Substitutions in an antibody Fv designed against KhpA

The target is the RNA-binding protein KhpA from Eubacteriales: MKELVEVIARSLVDNPSEVSVNELQGEQSIILELKVAPEDMGKVIGKQGRIAKAIRTVVKAAAIKDDKKVVVEIIDVKS

The starting Fv, numbered sequentially along its heavy (H:) and light (L:) chains, is: VH: QVQLQQSGPRLVRPSQTLSLTCAISGDSISKADRFWSWIRQSPSRGLEWLGRTNVYSGGNDDYAVSVKSRITVNPDTSRNQFTLQLNSVTPEDTALYYCARAGGPDPSPANTLAYWGQGTLVTVSS VL: QSALTQPASVSGSPGQSITISCTGTSSDIGGYDDVSWYQQHPDKAPKVLLYEVSERPSGVSSRFSGSKSGNTASLTISGLQAEDQADYHCSSAADDDELVFGGGTKLTVL

Predicted starting complex, target first:
Amino acid sequence: MKELVEVIARSLVDNPSEVSVNELQGEQSIILELKVAPEDMGKVIGKQGRIAKAIRTVVKAAAIKDDKKVVVEIIDVKS
Amino acid sequence: QVQLQQSGPRLVRPSQTLSLTCAISGDSISKADRFWSWIRQSPSRGLEWLGRTNVYSGGNDDYAVSVKSRITVNPDTSRNQFTLQLNSVTPEDTALYYCARAGGPDPSPANTLAYWGQGTLVTVSS
Amino acid sequence: QSALTQPASVSGSPGQSITISCTGTSSDIGGYDDVSWYQQHPDKAPKVLLYEVSERPSGVSSRFSGSKSGNTASLTISGLQAEDQADYHCSSAADDDELVFGGGTKLTVL
């Protein structure tokens, strides 16, 4: 999951070296924190959130295979 | 436990500006994948989406064509709230106004209004 | 006038299934797979029941289901209960980045 999100995000941004994914254990789910440079936030979100939705859809599909509940949060590196 | 708390006047005179505030708890307006909308409801028109803002839109917010010339939706990151300004109101703007959030991790779509404020009835009258 | 057409009212008995229709055009329901349904009890804000035509948020009963064919979306409520008596609103993504609503349907449980 983590690597999948990293590969997708790095393909979308101008600063691929600033992309990282941190995995956290939530109450009933795994939380993936996608970090990108502030100037790249629009590229991973897309208009009306369409890119972010696409990322979450792919992760949801992969999480079913692993029988896991996964939540993706998108934050900038300065947060 | 995202909660949206509305405030603002209940009576506005024609030709004035209607201003409403939606305060956010349990979430942050600074998150990039959150979409903050205003919707109104009247007996004659039902629910009517007015517009939305996102903190990363760069001023390219979306507004319904029927109000686009008169409306602004503004995020206020310092107070974790967003506002509606509707200029030059007439009695036809009398309605129950709601704020709402879309987006986030689940549900993610920008057009899915998953969290709603309590509503504010605004009367536009002399 | 609402952009999407819903019946003004529907009724059913406890335990029955009912369907509420929402008809638009190729510029909204027909052009996007982005239909939501909202339940609204008197004096309450709307609550999302379905999104993206047929997806249920966590905590929404599986008695609520959704579908779409051409320019018409449908909400089906199975096993009607007294608390299902409410107004039901559909919405759709539309051209020009707009979100549009139907006129609403009052469901009476008899």

Every structure and binding outcome here comes from a computed prediction of the interface, not from measurement.

The first mutant, H:A110P, replaces an alanine that rests against target Gln48. Predicted affinity is reduced. The proline touches target Gln48, Gly49 and Lys53, while H:Ser108 loses Lys53, suggesting that the loop accommodates the larger, rigid residue poorly.

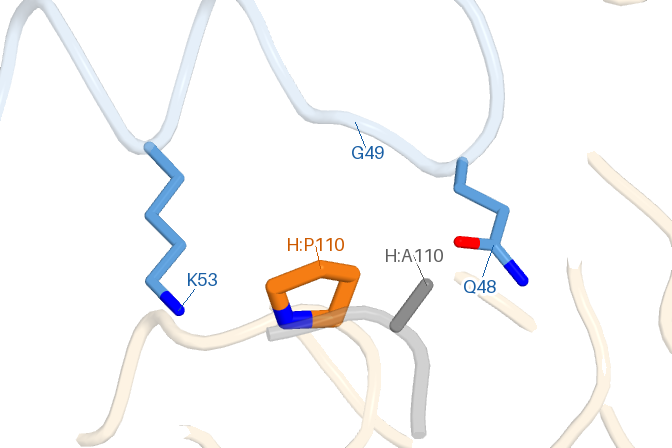
H:A110P is shown with the old side chain in gray, the new one in orange, and target Gln48, Gly49 and Lys53 in blue. Throughout, dashed lines are the polar contacts of just the one model drawn; the text goes by what most predictions agree on, which may be fewer bonds.

H:D33M/L:D97L removes two acids. H:Asp33 pairs with target Arg56 near the like-charged Glu73, and L:Asp97 pairs with target Lys47 and hydrogen-bonds to Gln48. The modelled interface is about as good as that of the reference (the best design so far), which is retained. The methionine meets target Ile45, Ala52 and Ile74, and the leucine lies against Lys47 and Gln48, so new packing may offset the lost salt bridges.

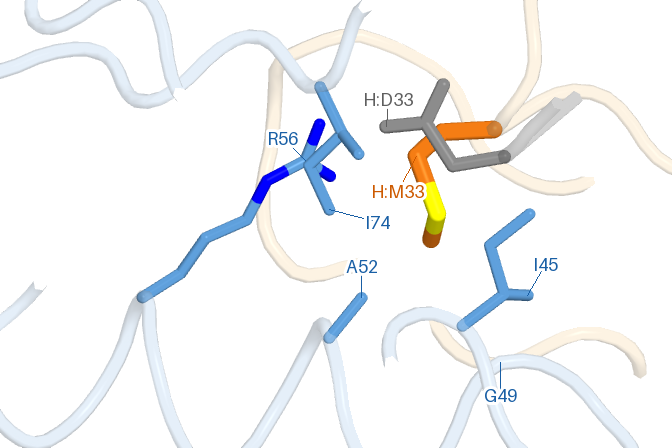
H:D33M is shown with target Ile45, Ala52, Arg56 and Ile74.

H:R34K/L:D97R alters the salt-bridge partners of target Glu73 and Lys47, respectively. Predicted binding deteriorates. Neither new residue can be placed reliably, so repulsion between L:Arg97 and target Lys47 is only a possible explanation.

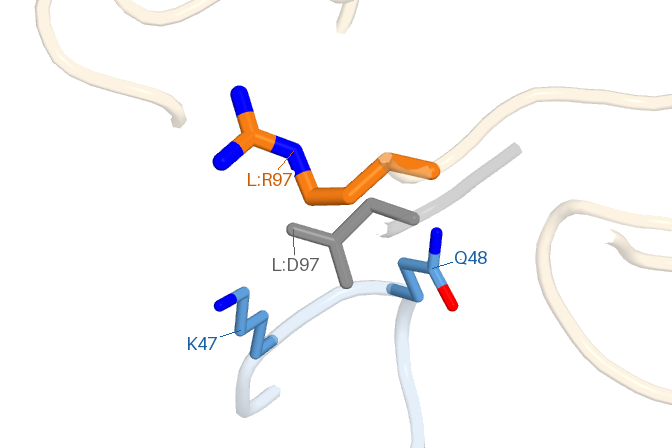
L:D97R is shown with target Lys47 and Gln48.

H:A32M/H:P105E replaces an alanine touching target Ile45 and a proline lying on Val71 and Glu73. The mutant likely loses to the reference on computed binding. The methionine adds target Met41, and the glutamate pairs with Arg56 but leaves Glu73. These gains may not repay the loss of proline's rigidity and fit against the target strand.

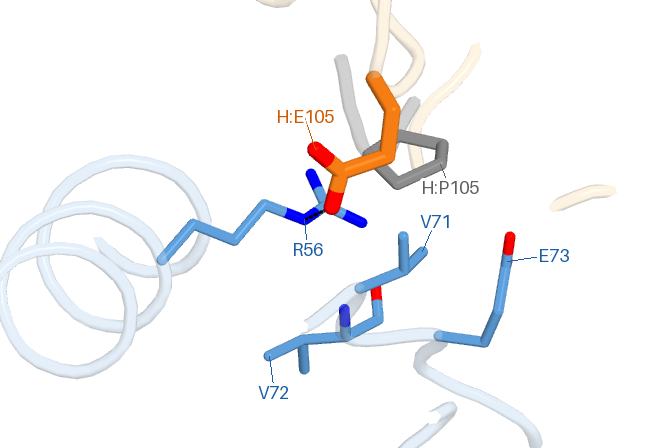
H:P105E is shown with target Arg56, Val71 and Glu73.

H:N60K changes a CDR-H2 residue that has no persistent target contact. Predicted affinity is essentially unchanged, and the substitution is not kept. The lysine also fails to engage the target, which probably explains the tie.

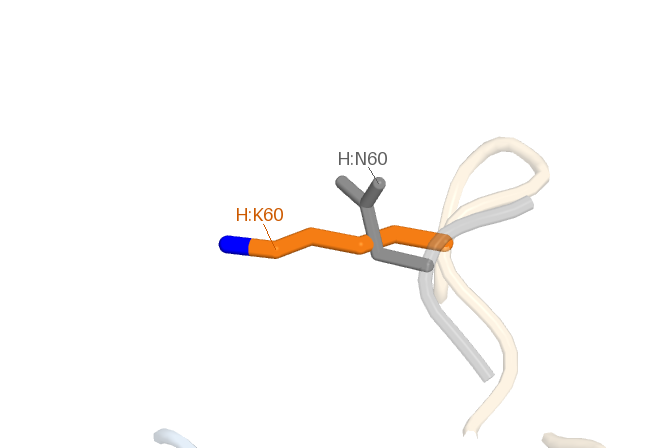
H:N60K is shown with no target residue near enough to draw.

H:Y56N/H:P109I replaces a tyrosine that touches target Met41 and hydrogen-bonds to Asp76, and a proline that touches Lys53. The modelled interface is better, and this mutant becomes the reference. The asparagine only grazes the target, whereas the isoleucine lies against both Arg50 and Lys53, and H:Ala110 gains a main-chain hydrogen bond with target Gln48. A better-seated CDR-H3 is a plausible cause, although the two substitutions are not tested separately.

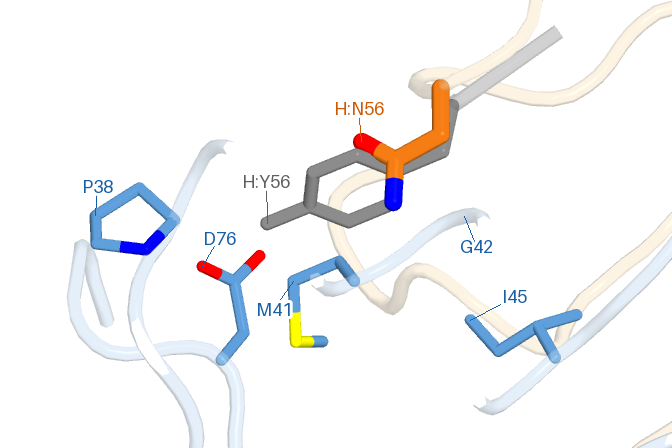
H:Y56N is shown with target Met41, Gly42, Ile45 and Asp76.

L:E52Y replaces a glutamate that forms a salt bridge with target Lys53. Binding is predicted to weaken. The tyrosine still touches Lys53 but cannot balance its charge. L:Glu55 takes up a salt bridge to that lysine, apparently an inadequate replacement.

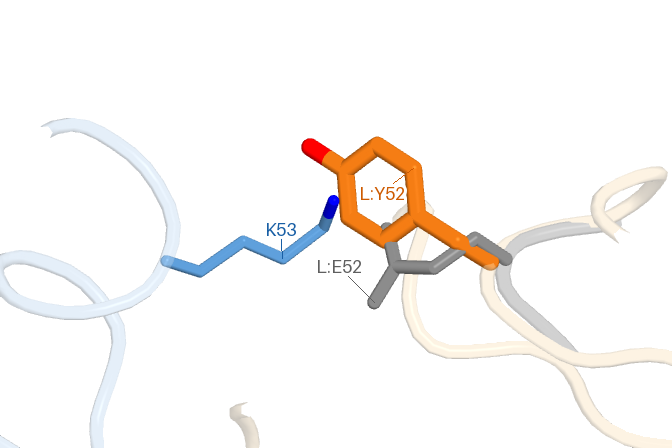
L:E52Y is shown with target Lys53.

H:N56W/H:S57P changes an asparagine that skims target Met41, Gly42 and Ile45, and a serine with no lasting contact. The pair likely wins on predicted binding and is carried forward. The tryptophan covers target Met41 and Ile45, and the proline meets Pro38. Together they probably bury more of this nonpolar helical surface.

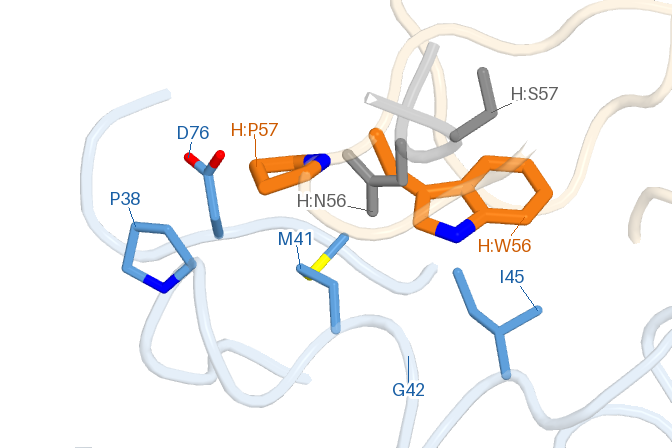
H:N56W/H:S57P is shown with target Pro38, Met41 and Ile45, the old binder overlaid on the new pose.

H:W56Y/H:I109L exchanges the tryptophan on target Met41 and Ile45 and the isoleucine on Lys53. Expected affinity is about the same, so the reference stands. The tyrosine touches target Met41, Gly42 and Ile45, and the leucine touches Arg50 and Lys53. Keeping an aromatic and an aliphatic side chain at these respective sites seems sufficient.

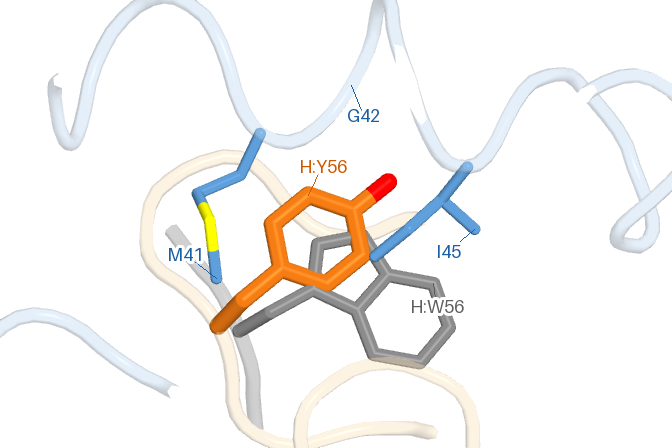
H:W56Y is shown with target Met41, Gly42 and Ile45.

H:A32L/L:D97V replaces an alanine in marginal contact with target Met41, Ile45 and Ile74, and the aspartate paired with Lys47. The predicted interface is worse. The leucine packs against all three nonpolar residues and target Ile75, but the valine hardly reaches Lys47, and H:Pro57 leaves Pro38. The lost salt bridge and proline contact may outweigh the added packing.

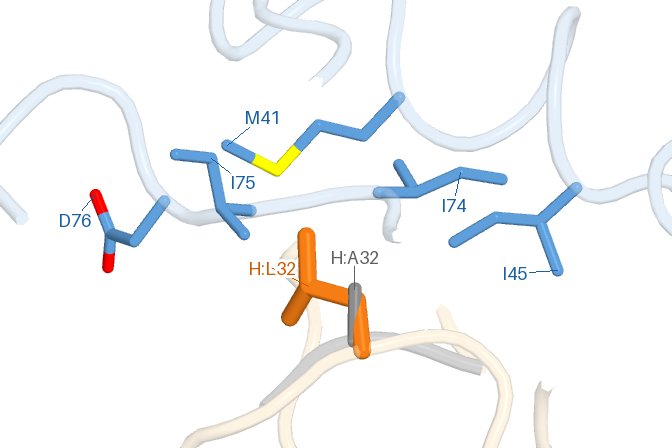
H:A32L is shown with target Met41, Ile45, Ile74 and Ile75.

H:N60K recurs on the current reference, where the asparagine still lacks a stable target contact. Computed binding remains comparable, and the reference is unchanged. The lysine again finds no partner, consistent with a position outside the interface.

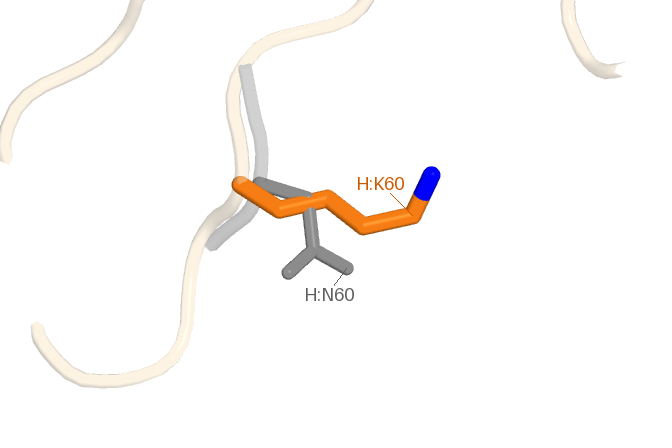
H:N60K is shown without target residues, none being close enough.

H:R52N/H:W56M replaces an arginine that brushes target Gln48 and the tryptophan on Met41 and Ile45. The mutant is predicted to lose on binding by a wide margin. The asparagine hydrogen-bonds to Gln48, but the methionine touches target Gly42 and Ile45 without Met41, and both H:Ser108 and H:Ile109 lose Lys53. The cost may therefore extend from CDR-H2 into CDR-H3, despite new salt bridges elsewhere.

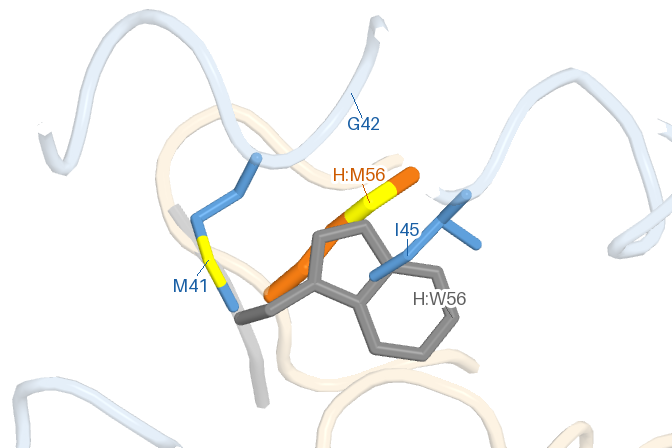
H:W56M is shown with target Met41, Gly42 and Ile45.

H:G104D/L:E52Q changes a glycine whose backbone hydrogen-bonds to target Arg56, and the glutamate paired with Lys53. Predicted affinity is greatly reduced. The aspartate makes no consistent contact, and the glutamine holds Lys53 by a hydrogen bond in place of the salt bridge. H:Pro105 loses target Val71 and H:Ala110 its main-chain bond to Gln48, suggesting that a disturbed loop compounds the lost charge pair.

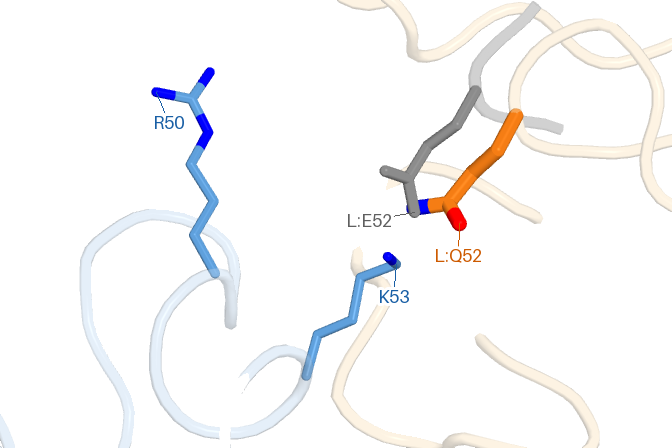
L:E52Q is shown with target Arg50 and Lys53.

H:W56Y/H:P57Y replaces the residues covering target Met41, Ile45 and Pro38. The modelled interface is poorer than that of the reference. H:Tyr56 keeps Met41 and hydrogen-bonds to target Asp76, while H:Tyr57 bonds to the Gly42 backbone and touches Gly46. These polar contacts apparently do not make up for the pair's lost packing on Ile45 and Pro38.

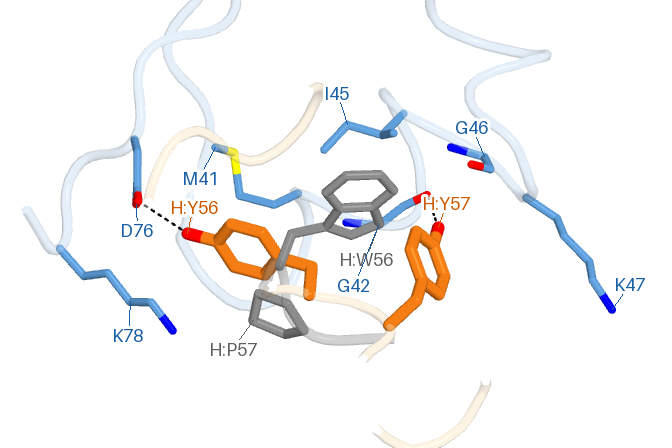
H:W56Y/H:P57Y is shown with target Met41, Gly42, Ile45, Gly46 and Asp76, the old binder overlaid on the new pose.

H:A110Y replaces the alanine that touches target Gln48 and shares a main-chain hydrogen bond with it. Computed binding deteriorates. The tyrosine contacts target Gln48, Gly49 and Lys53 and bonds to Arg56, but the main-chain bond disappears, and H:Ser108 and H:Ile109 lose Lys53. As with proline, a larger residue here seems to displace its neighbors.

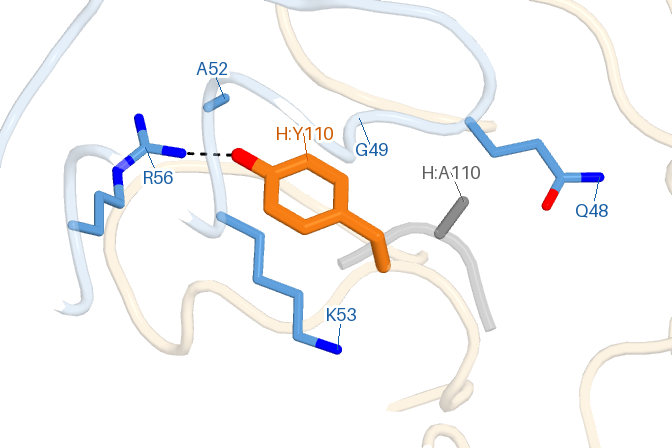
H:A110Y is shown with target Gln48, Gly49, Lys53 and Arg56, the old binder overlaid on the new pose.

H:G104Y/L:D97Q alters the glycine bonded to target Arg56 and the aspartate paired with Lys47. The mutant likely loses on predicted binding. The tyrosine lies on target Val71 and Glu73, with H:Pro105 giving up Val71, and the glutamine bonds to Gln48. Both original polar links are gone, and either loss could be responsible.

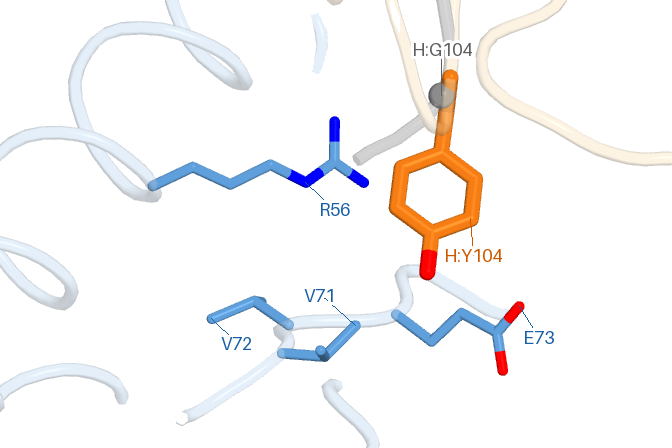
H:G104Y is shown with target Arg56, Val71 and Glu73.

H:P107Y replaces a CDR-H3 proline that makes no sustained target contact. Predicted affinity improves, and the mutant becomes the reference. The tyrosine makes no sustained contact either, although H:Pro105 now reaches target Glu73. Direct contacts do not explain the gain, which may come from a change in loop shape.

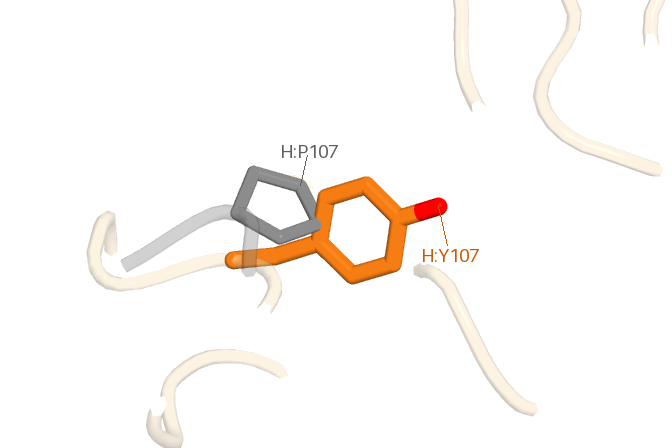
H:P107Y is shown with no target residue within drawing range.

H:F35Y/H:I109A changes a phenylalanine resting on target Gln48 and Gly49, and the isoleucine against Arg50 and Lys53. The computed interface is worse. The tyrosine keeps its packing and adds a bond to the Gly49 backbone, but the alanine only grazes Gln48, and H:Gly104 loses its bond to Arg56. Lost packing along the two basic side chains is a plausible cause, though it is not isolated here.

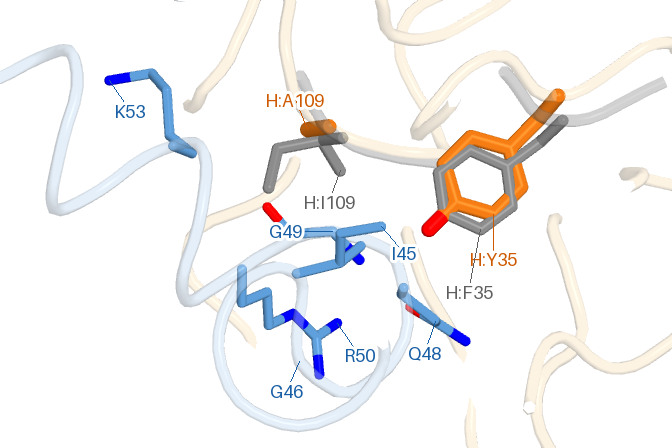
H:F35Y/H:I109A is shown with target Gln48, Gly49, Arg50 and Lys53.

The best design overall carries H:Y56W/H:S57P/H:P107Y/H:P109I, has a confidently modelled interface and is predicted to bind far better than the starting Fv. Its sequence is: VH: QVQLQQSGPRLVRPSQTLSLTCAISGDSISKADRFWSWIRQSPSRGLEWLGRTNVWPGGNDDYAVSVKSRITVNPDTSRNQFTLQLNSVTPEDTALYYCARAGGPDYSIANTLAYWGQGTLVTVSS VL: QSALTQPASVSGSPGQSITISCTGTSSDIGGYDDVSWYQQHPDKAPKVLLYEVSERPSGVSSRFSGSKSGNTASLTISGLQAEDQADYHCSSAADDDELVFGGGTKLTVL

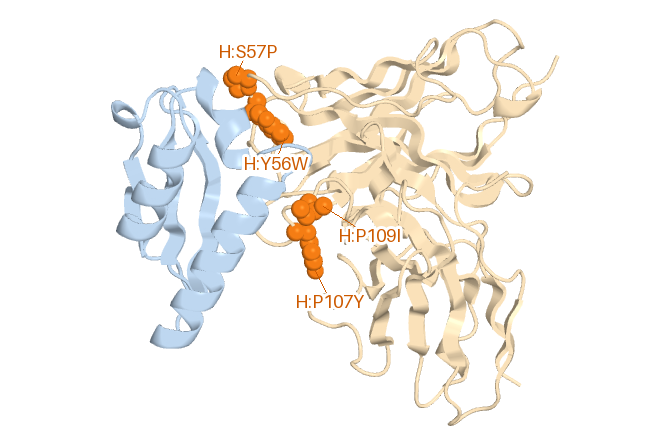
The final complex is shown with the target in pale blue, the binder in pale orange, and side chains that differ from the start as orange spheres.

The predictions favor a binder that covers the nonpolar helical patch of target Pro38, Met41 and Ile45 with an aromatic residue at H:56 and proline at H:57. In CDR-H3 they favor isoleucine or leucine at H:109 against target Arg50 and Lys53, proline at H:105 on Val71 and Glu73, and tyrosine over proline at H:107, probably for an indirect reason. The small H:Gly104 and H:Ala110 supply backbone hydrogen bonds to target Arg56 and Gln48, and the ring of H:Phe35 lies on the target loop at Gln48 and Gly49.

Around this core, the preferred model matches the target's charges. H:Asp33, L:Asp34, L:Glu52 and L:Asp97 meet target Arg56, Arg50, Lys53 and Lys47, respectively, and H:Arg34 meets Glu73. The single substitutions argue against enlarging H:Ala110 or removing the charge of L:Glu52. The paired ones argue, less directly, against enlarging H:Ala32 or H:Gly104, shortening H:Ile109, or giving up L:Asp97 without compensation. Added contacts generally bring no predicted benefit when they cost existing salt bridges or backbone hydrogen bonds.